Client: Which surface of the S24/S26 family peptidase from Aureispira does this nanobody cover?
Target sequence: MNNLAFYIQGNSMAPTISNGDMVICRELEPFESIEENELYAIITTSGIVMVKRIQKVRRNGNSQIIQLKLADDNQPEKSAFKIPTCNIRTLLKVEEKLTATA
Starting nanobody: QVKLEESGGGLVQAGGSLRLSCAASERNSNIAFMAWFRQAPGAEREFVAVIDWSPGRTYYADSVKGRFTISRDNAKVTVYLQMNNLKREDTAVYFCAVIIRTRLYGRLVFDVYWGQGTQVTVSS

Computed backbone of the complex, before any changes:
Amino acid sequence: MNNLAFYIQGNSMAPTISNGDMVICRELEPFESIEENELYAIITTSGIVMVKRIQKVRRNGNSQIIQLKLADDNQPEKSAFKIPTCNIRTLLKVEEKLTATA
Amino acid sequence: QVKLEESGGGLVQAGGSLRLSCAASERNSNIAFMAWFRQAPGAEREFVAVIDWSPGRTYYADSVKGRFTISRDNAKVTVYLQMNNLKREDTAVYFCAVIIRTRLYGRLVFDVYWGQGTQVTVSS
């Protein structure tokens, strides 16, 4: 199972994840369900990397996931937006955090 | 692929000490961190300690500060965890991780490799 880590810039996921923290993420297994209200790293087809909370998973009539509702923890209602799954290259579950400290 | 080999686990009485070791299979100039995590039965894996490979700065979970010490030997590509004043709540499988600089889509990211884990059991 492939694991990637990223440094976080900014405070959109505060207080859960702060600027300068590193998150350790795991690629989802085949057919692994997406858990609502959990943290995920999203790599878009344009190469944008972001960490968000998935508030809602939308499925079509064949139970295929077609859209995710994503939000920032610092402003969960005001920040929410939807992304179609066809714009997502890679979805990884956030499993661990390394806090930036001195 | 980097392989990690943990050792040093075992059964120890409360108040006792153990020293864990974790050796990486090969040198890699891109190593950024090595770290220890643990997972108690029925619990999620949690962070214990991390060391910058250079310059060697250390960071600890609050639950182990003052009792545990992480250190490394750069030449052997090995990280150690000295665990003192062990408590029953320290009972867990301890996992080593190595965090290696790489690039993905032109961005600096990190590959993470996990060891198999070594059991630490603290009896009361």
């Amino acid at each position: 199972m492939n694991n990637l880590a990223f440094y976080i810039q900014g405070n959109s996921m505060a207080p859960t994840i702060s600027n300068g923290d590193m998150v350790i993420c795991r690629e989802l297994e085949p057919f692994e369900s997406i858990e609502e209200n959990e943290l995920y790293a999203i790599i878009t087809t344009s190469g944008i990397v972001m960490v968000k909370r998935i508030q809602k998973v939308r499925r079509n009539g064949n139970s295929q996931i077609i859209q995710l509702k994503l939000a920032d923890d610092n402003q969960p209602e005001k920040s929410a937006f939807k992304i179609p799954t066809c714009n997502i290259r890679t979805l990884l579950k956030v499993e661990e955090k390394l806090t930036a400290t001195a | 692929q980097v392989k990690l080999e943990e050792s040093g686990g075992g059964l120890v009485q409360a108040g006792g000490s153990l020293r864990l070791s974790c050796a990486a299979s090969e040198r890699n100039s891109n190593i950024a961190f090595m770290a220890w995590f643990r997972q108690a039965p029925g619990a999620e894996r949690e962070f214990v300690a991390v060391i910058d490979w250079s310059p060697g700065r250390t960071y600890y979970a609050d639950s182990v500060k003052g009792r545990f010490t992480i250190s490394r030997d750069n030449a052997k590509v090995t990280v150690y965890l000295q665990m003192n004043n062990l408590k029953r709540e320290d009972t867990a499988v301890y996992f080593c991780a190595v965090i290696i600089r790489t690039r993905l889509y032109g961005r600096l990211v990190f590959d993470v490799y996990w060891g198999q884990g070594t059991q630490v059991t603290v009896s009361s």

Consultant: Mostly strands, with the target's N3, A5, Y7, M22 and I24 forming a central patch. I43, V49 and R89 meet CDR3, while E96 and L98 meet the framework. All structures, and all verdicts on whether binding rises, falls or holds, come from computation rather than measurement. Numbering is sequential along each chain, not an antibody scheme.

Client: Substitution positions are always the binder's, and each step is compared with the parent sequence, the best so far. What about F to I at position 33, Y to W at 105 and F to V at 110?

Consultant: The modelled interaction gets far weaker, with no reliable pose. In the parent sequence, F33 in CDR1 and F110 in CDR3 both cover the target's Y7 and M22, while Y105 rests against its I43 and R89. Shrinking both phenylalanines may hollow out the interface, but the substitutions can't be judged separately.

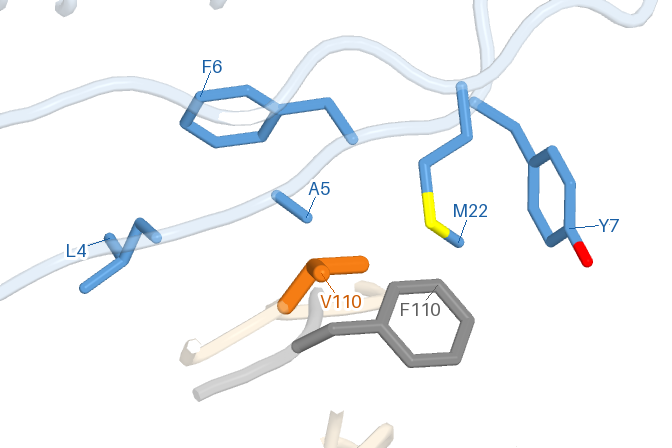
F to V at 110, overlaid on the parent pose by the target's A5, Y7 and M22, with the old side chain gray, the new orange and the target blue. Each close-up shows one of several predicted models, with close polar atoms joined by dashes; some don't hold up in repeat predictions, and the text doesn't count them.

Client: And V to N at position 112, in CDR3?

Consultant: That is predicted to impair binding severely, leaving no dependable pose. V112 hydrogen-bonds backbone to backbone with the target's N3 and nestles against its A5 and I24. A polar amide probably suits that greasy spot poorly.

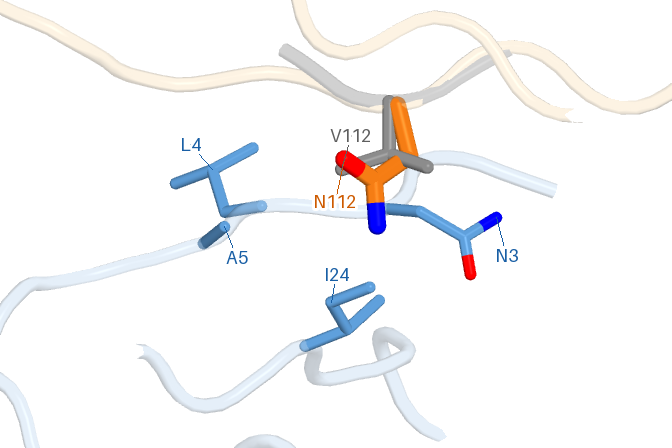
V to N at 112, overlaid on the parent pose near the target's N3, A5 and I24.

Client: F to I at position 33, with L to H at 104 in CDR3?

Consultant: Predicted binding is about the same, so the parent sequence stays. I33 keeps the target's M22 but loses Y7, and H104 gives up a faint touch on its L4 and I43. Small contacts appear elsewhere. A ring at 33 seems dispensable.

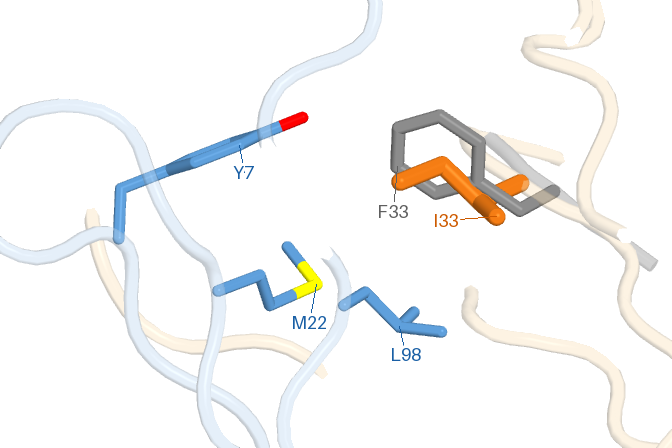
F to I at 33, with the target's Y7, M22 and L98.

Client: Y to F at position 59 and F to P at 110?

Consultant: The pair is computed to be very unfavorable, and no convincing pose emerges. Y59 in CDR2 normally lies against the target's T101, and F110 forms a backbone hydrogen bond with its A5. Proline lacks an amide hydrogen and could disrupt that pairing, though the lost hydroxyl at 59 may also matter.

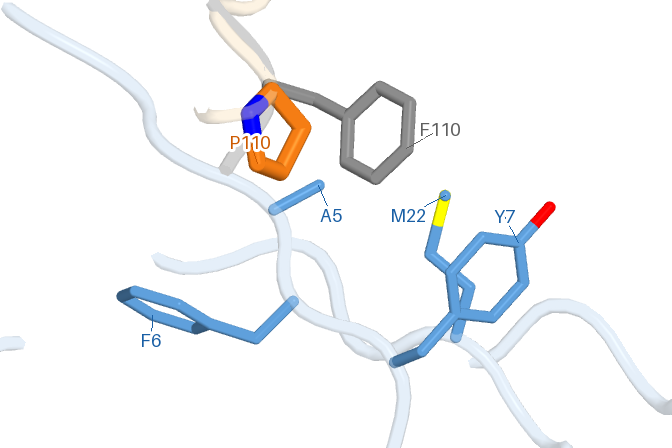
F to P at 110, overlaid on the parent pose near the target's A5, Y7 and M22.

Client: V to A at position 109, in CDR3?

Consultant: This is predicted to improve binding and becomes the parent sequence. V109 only grazes the target's A5 and F6, whereas A109 settles against F6, as does the binder's L104. The smaller side chain plausibly lets the loop sit closer.

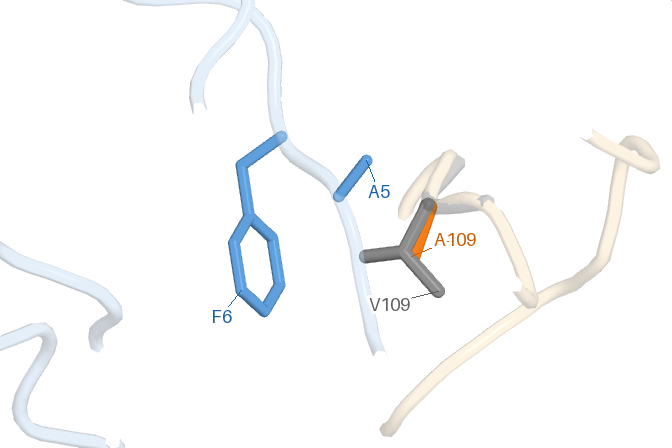
V to A at 109, beside the target's A5 and F6.

Client: F to Y at position 110?

Consultant: The modelled interaction gets weaker, so it is dropped. Y110 keeps the backbone bond to the target's A5 and the same packing against A5, Y7 and M22. The contacts don't explain the decline.

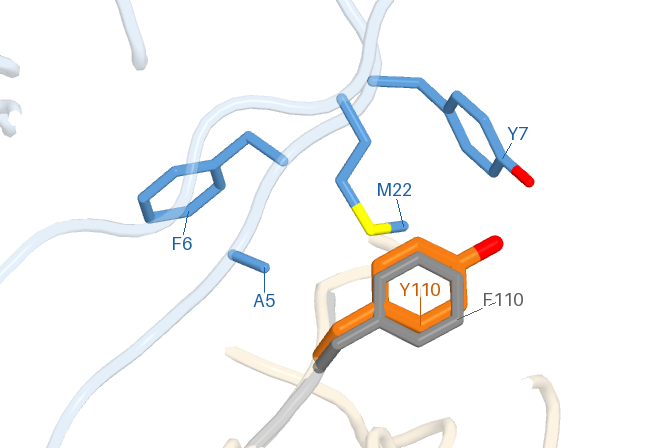
F to Y at 110, among the target's A5, F6, Y7 and M22.

Client: F to Y at position 110 together with I to L at 31?

Consultant: That is computed to be unfavorable too. Neither residue at 31, in CDR1, holds a steady contact, and Y110 keeps the phenylalanine's partners. The binder's framework R45 loses its salt bridge to the target's E95, which may be incidental.

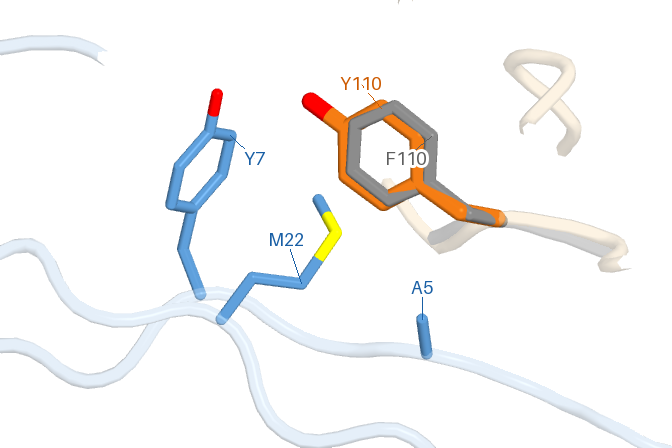
F to Y at 110, facing the target's A5, Y7 and M22.

Client: F to Y at position 110 together with D to R at 111?

Consultant: The modelled interaction gets stronger, and both enter the parent sequence. Y110's contacts are unchanged, and the binder's A109 slips off the target's F6. R111 brushes the target's N2 as well as the N3 and L4 that D111 skims. Since tyrosine alone is unfavorable, the gain points to arginine, although such light contacts don't reveal why.

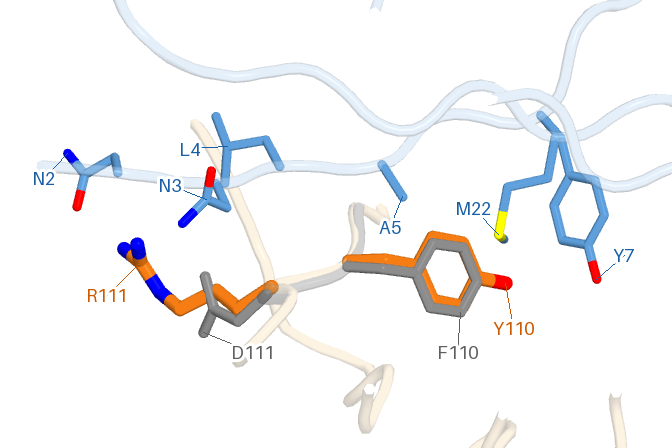
F to Y at 110 and D to R at 111, along the target's N2, N3, L4, A5, Y7 and M22.

Client: Within CDR3, I to L at position 99, T to I at 102 and R to N at 107?

Consultant: Together they are computed to be favorable and are carried forward. L99 keeps the target's M22, and I102 gains a slight touch on its L4. Where R107 by now only skims the target's G47, N107 hydrogen-bonds to that backbone and lies against V49. The binder's Y105, A109 and V112 also gain contacts. A short amide suits an exposed backbone group, but no substitution can take sole credit.

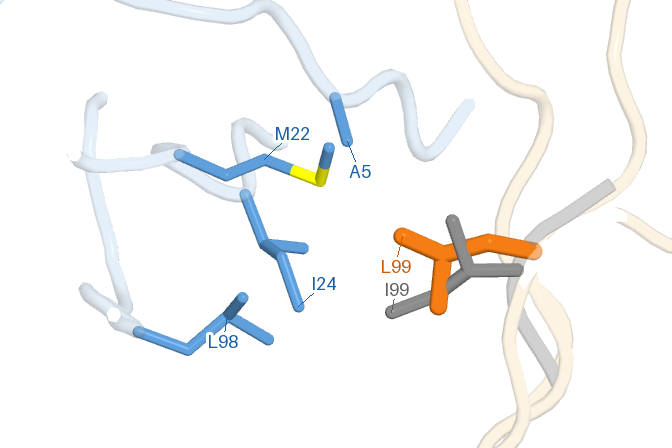
I to L at 99, near the target's A5, M22, I24 and L98.

Client: F to S at position 33 and Y to R at 110?

Consultant: They are predicted to impair binding greatly. S33 loses hold of the target's Y7 and M22. R110 keeps the tyrosine's contacts, but the binder's V112 loses the target's L4 and A5, and its W114 loses E96. A small polar residue and a charge probably cover this hydrophobic patch badly.

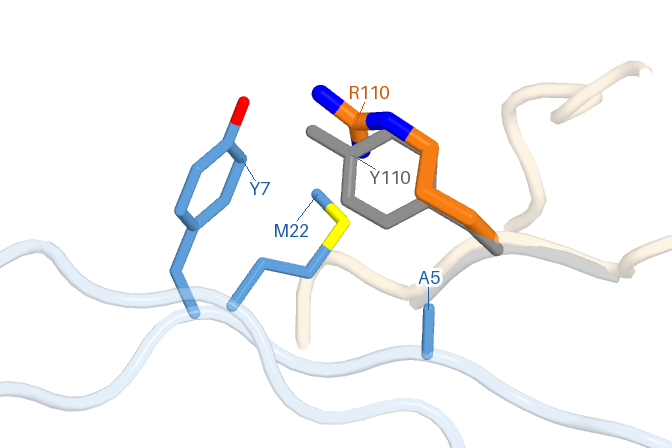
Y to R at 110, against the target's A5, Y7 and M22.

Client: R to G at position 57, in CDR2, and Y to F at 110?

Consultant: The modelled interaction is essentially unchanged, so neither is adopted. G57 gives up a marginal contact with the target's T101, and F110 keeps the same partners. The binder's L108 gains the target's Y7 while its N107 loses V49. Either ring seems workable at 110 here.

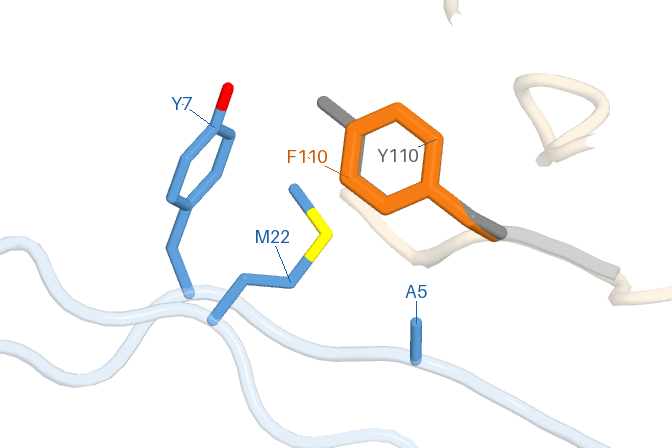
Y to F at 110, beside the target's A5, Y7 and M22.

Client: F to Y at position 33, Y to I at 105 and Y to L at 110?

Consultant: The modelled interaction gets much weaker. Y33 adds a hydrogen bond to the target's Y7, but L110 no longer reaches M22. I105 loses the target's I43 and R89 and merely grazes G47 and V49. The lost aromatic coverage may outweigh the new bond.

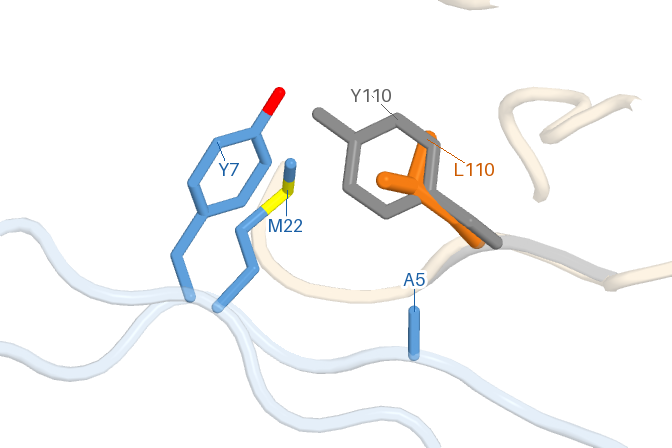
Y to L at 110, with the target's A5, Y7 and M22.

Client: L to D at position 99, Y to N at 105 and N to V at 107?

Consultant: These are computed to be highly unfavorable, with no trustworthy pose. Aspartate would put a charge by the target's M22, asparagine would cover less of its I43 and R89, and valine's side chain cannot hydrogen-bond to its G47. Any of these could contribute.

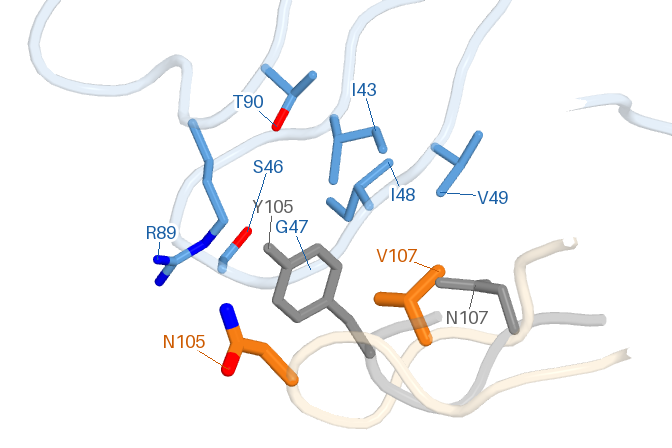
N to V at 107 and Y to N at 105, near the target's I43, G47, V49 and R89.

Client: Y to G at position 59 and V to T at 112?

Consultant: The pair is predicted to impair binding, despite new contacts near the target's C-terminus. G59 loses packing against the target's A100 and T101 and a hydrogen bond to T101's backbone. T112 keeps the backbone bond to the target's N3 but loses L4 and A5. As with asparagine, polarity at 112 may be costly, though glycine confounds the comparison.

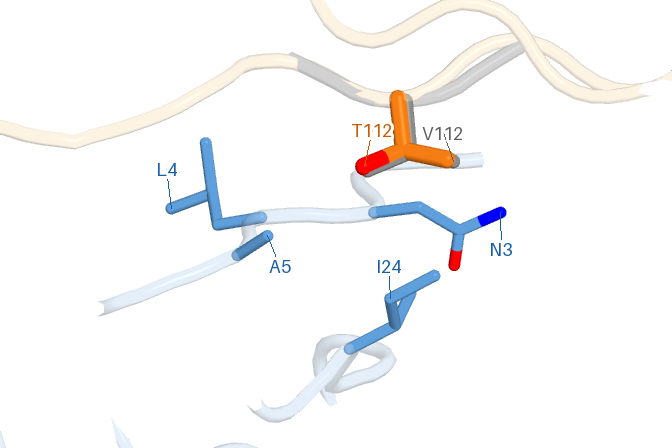
V to T at 112, among the target's N3, L4, A5 and I24.

Client: R to W at position 57 and N to D at 107?

Consultant: The modelled interaction gets weaker. W57 finds no steady partner in place of the arginine's light touch on the target's T101, and D107 loses both the target's G47 and V49. Aspartate lacks asparagine's side-chain hydrogen-bond donor, which could explain the lost backbone bond.

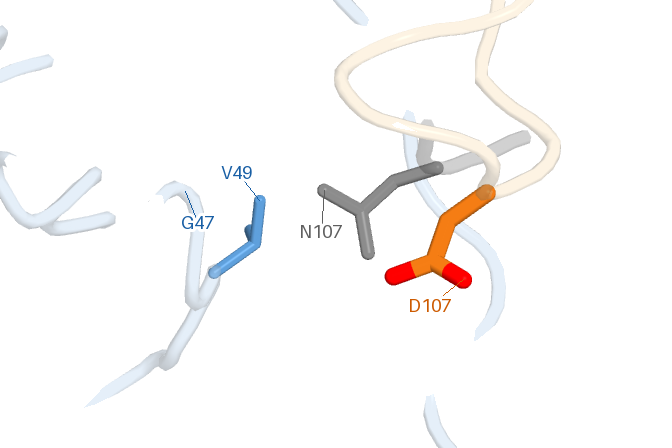
N to D at 107, near the target's G47 and V49.

Client: F to L at position 33, P to T at 55 and R to N at 103?

Consultant: This step is predicted to improve binding, and all are kept. L33 holds the target's M22 and releases Y7. Positions 55 in CDR2 and 103 in CDR3 have no steady target contact before or after, so the contacts leave the gain unexplained.

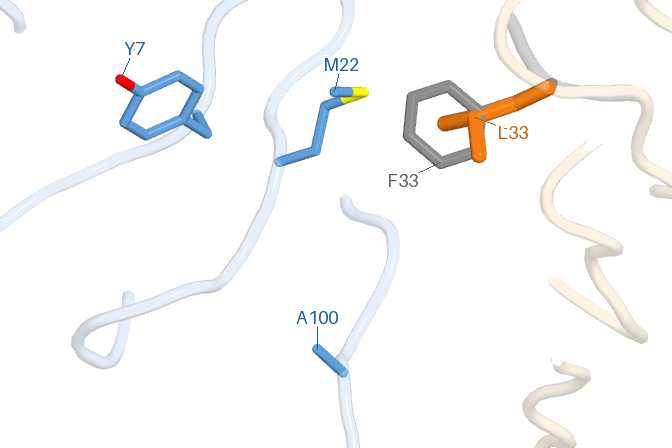
F to L at 33, with the target's Y7, M22 and A100.

Client: Which design is best overall?

Consultant: That last one, with a confidently modelled interface and predicted binding far better than the start. It carries L33, T55, L99, I102, N103, N107, A109, Y110 and R111.
Final nanobody: QVKLEESGGGLVQAGGSLRLSCAASERNSNIALMAWFRQAPGAEREFVAVIDWSTGRTYYADSVKGRFTISRDNAKVTVYLQMNNLKREDTAVYFCAVLIRINLYGNLAYRVYWGQGTQVTVSS

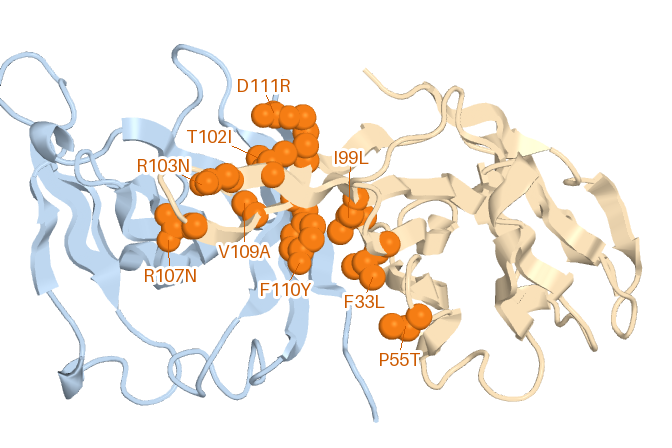
The whole final complex, with the target pale blue, the binder pale orange and side chains that differ from the start as orange spheres.

Client: What does this target want from a binder?

Consultant: The predictions favor a CDR3 that pairs its backbone with the target's N3 and A5, with valine at binder position 112, an aromatic ring at 110, alanine at 109 and arginine at 111. The best design covers the target's M22 with leucines at 33 and 99, its I43 and R89 with Y105, and its G47 backbone with N107. The binder's Y59 meets the target's A100 and T101, while framework F37, R45, F47 and W114, never varied, cover the target's I24, E96 and L98.

The predictions argue most directly against asparagine at 112. With less certainty, because these come in combinations, they disfavor threonine there, nonaromatic residues at 110, replacing Y105 or Y59, serine at 33 and aspartate at 99 or 107.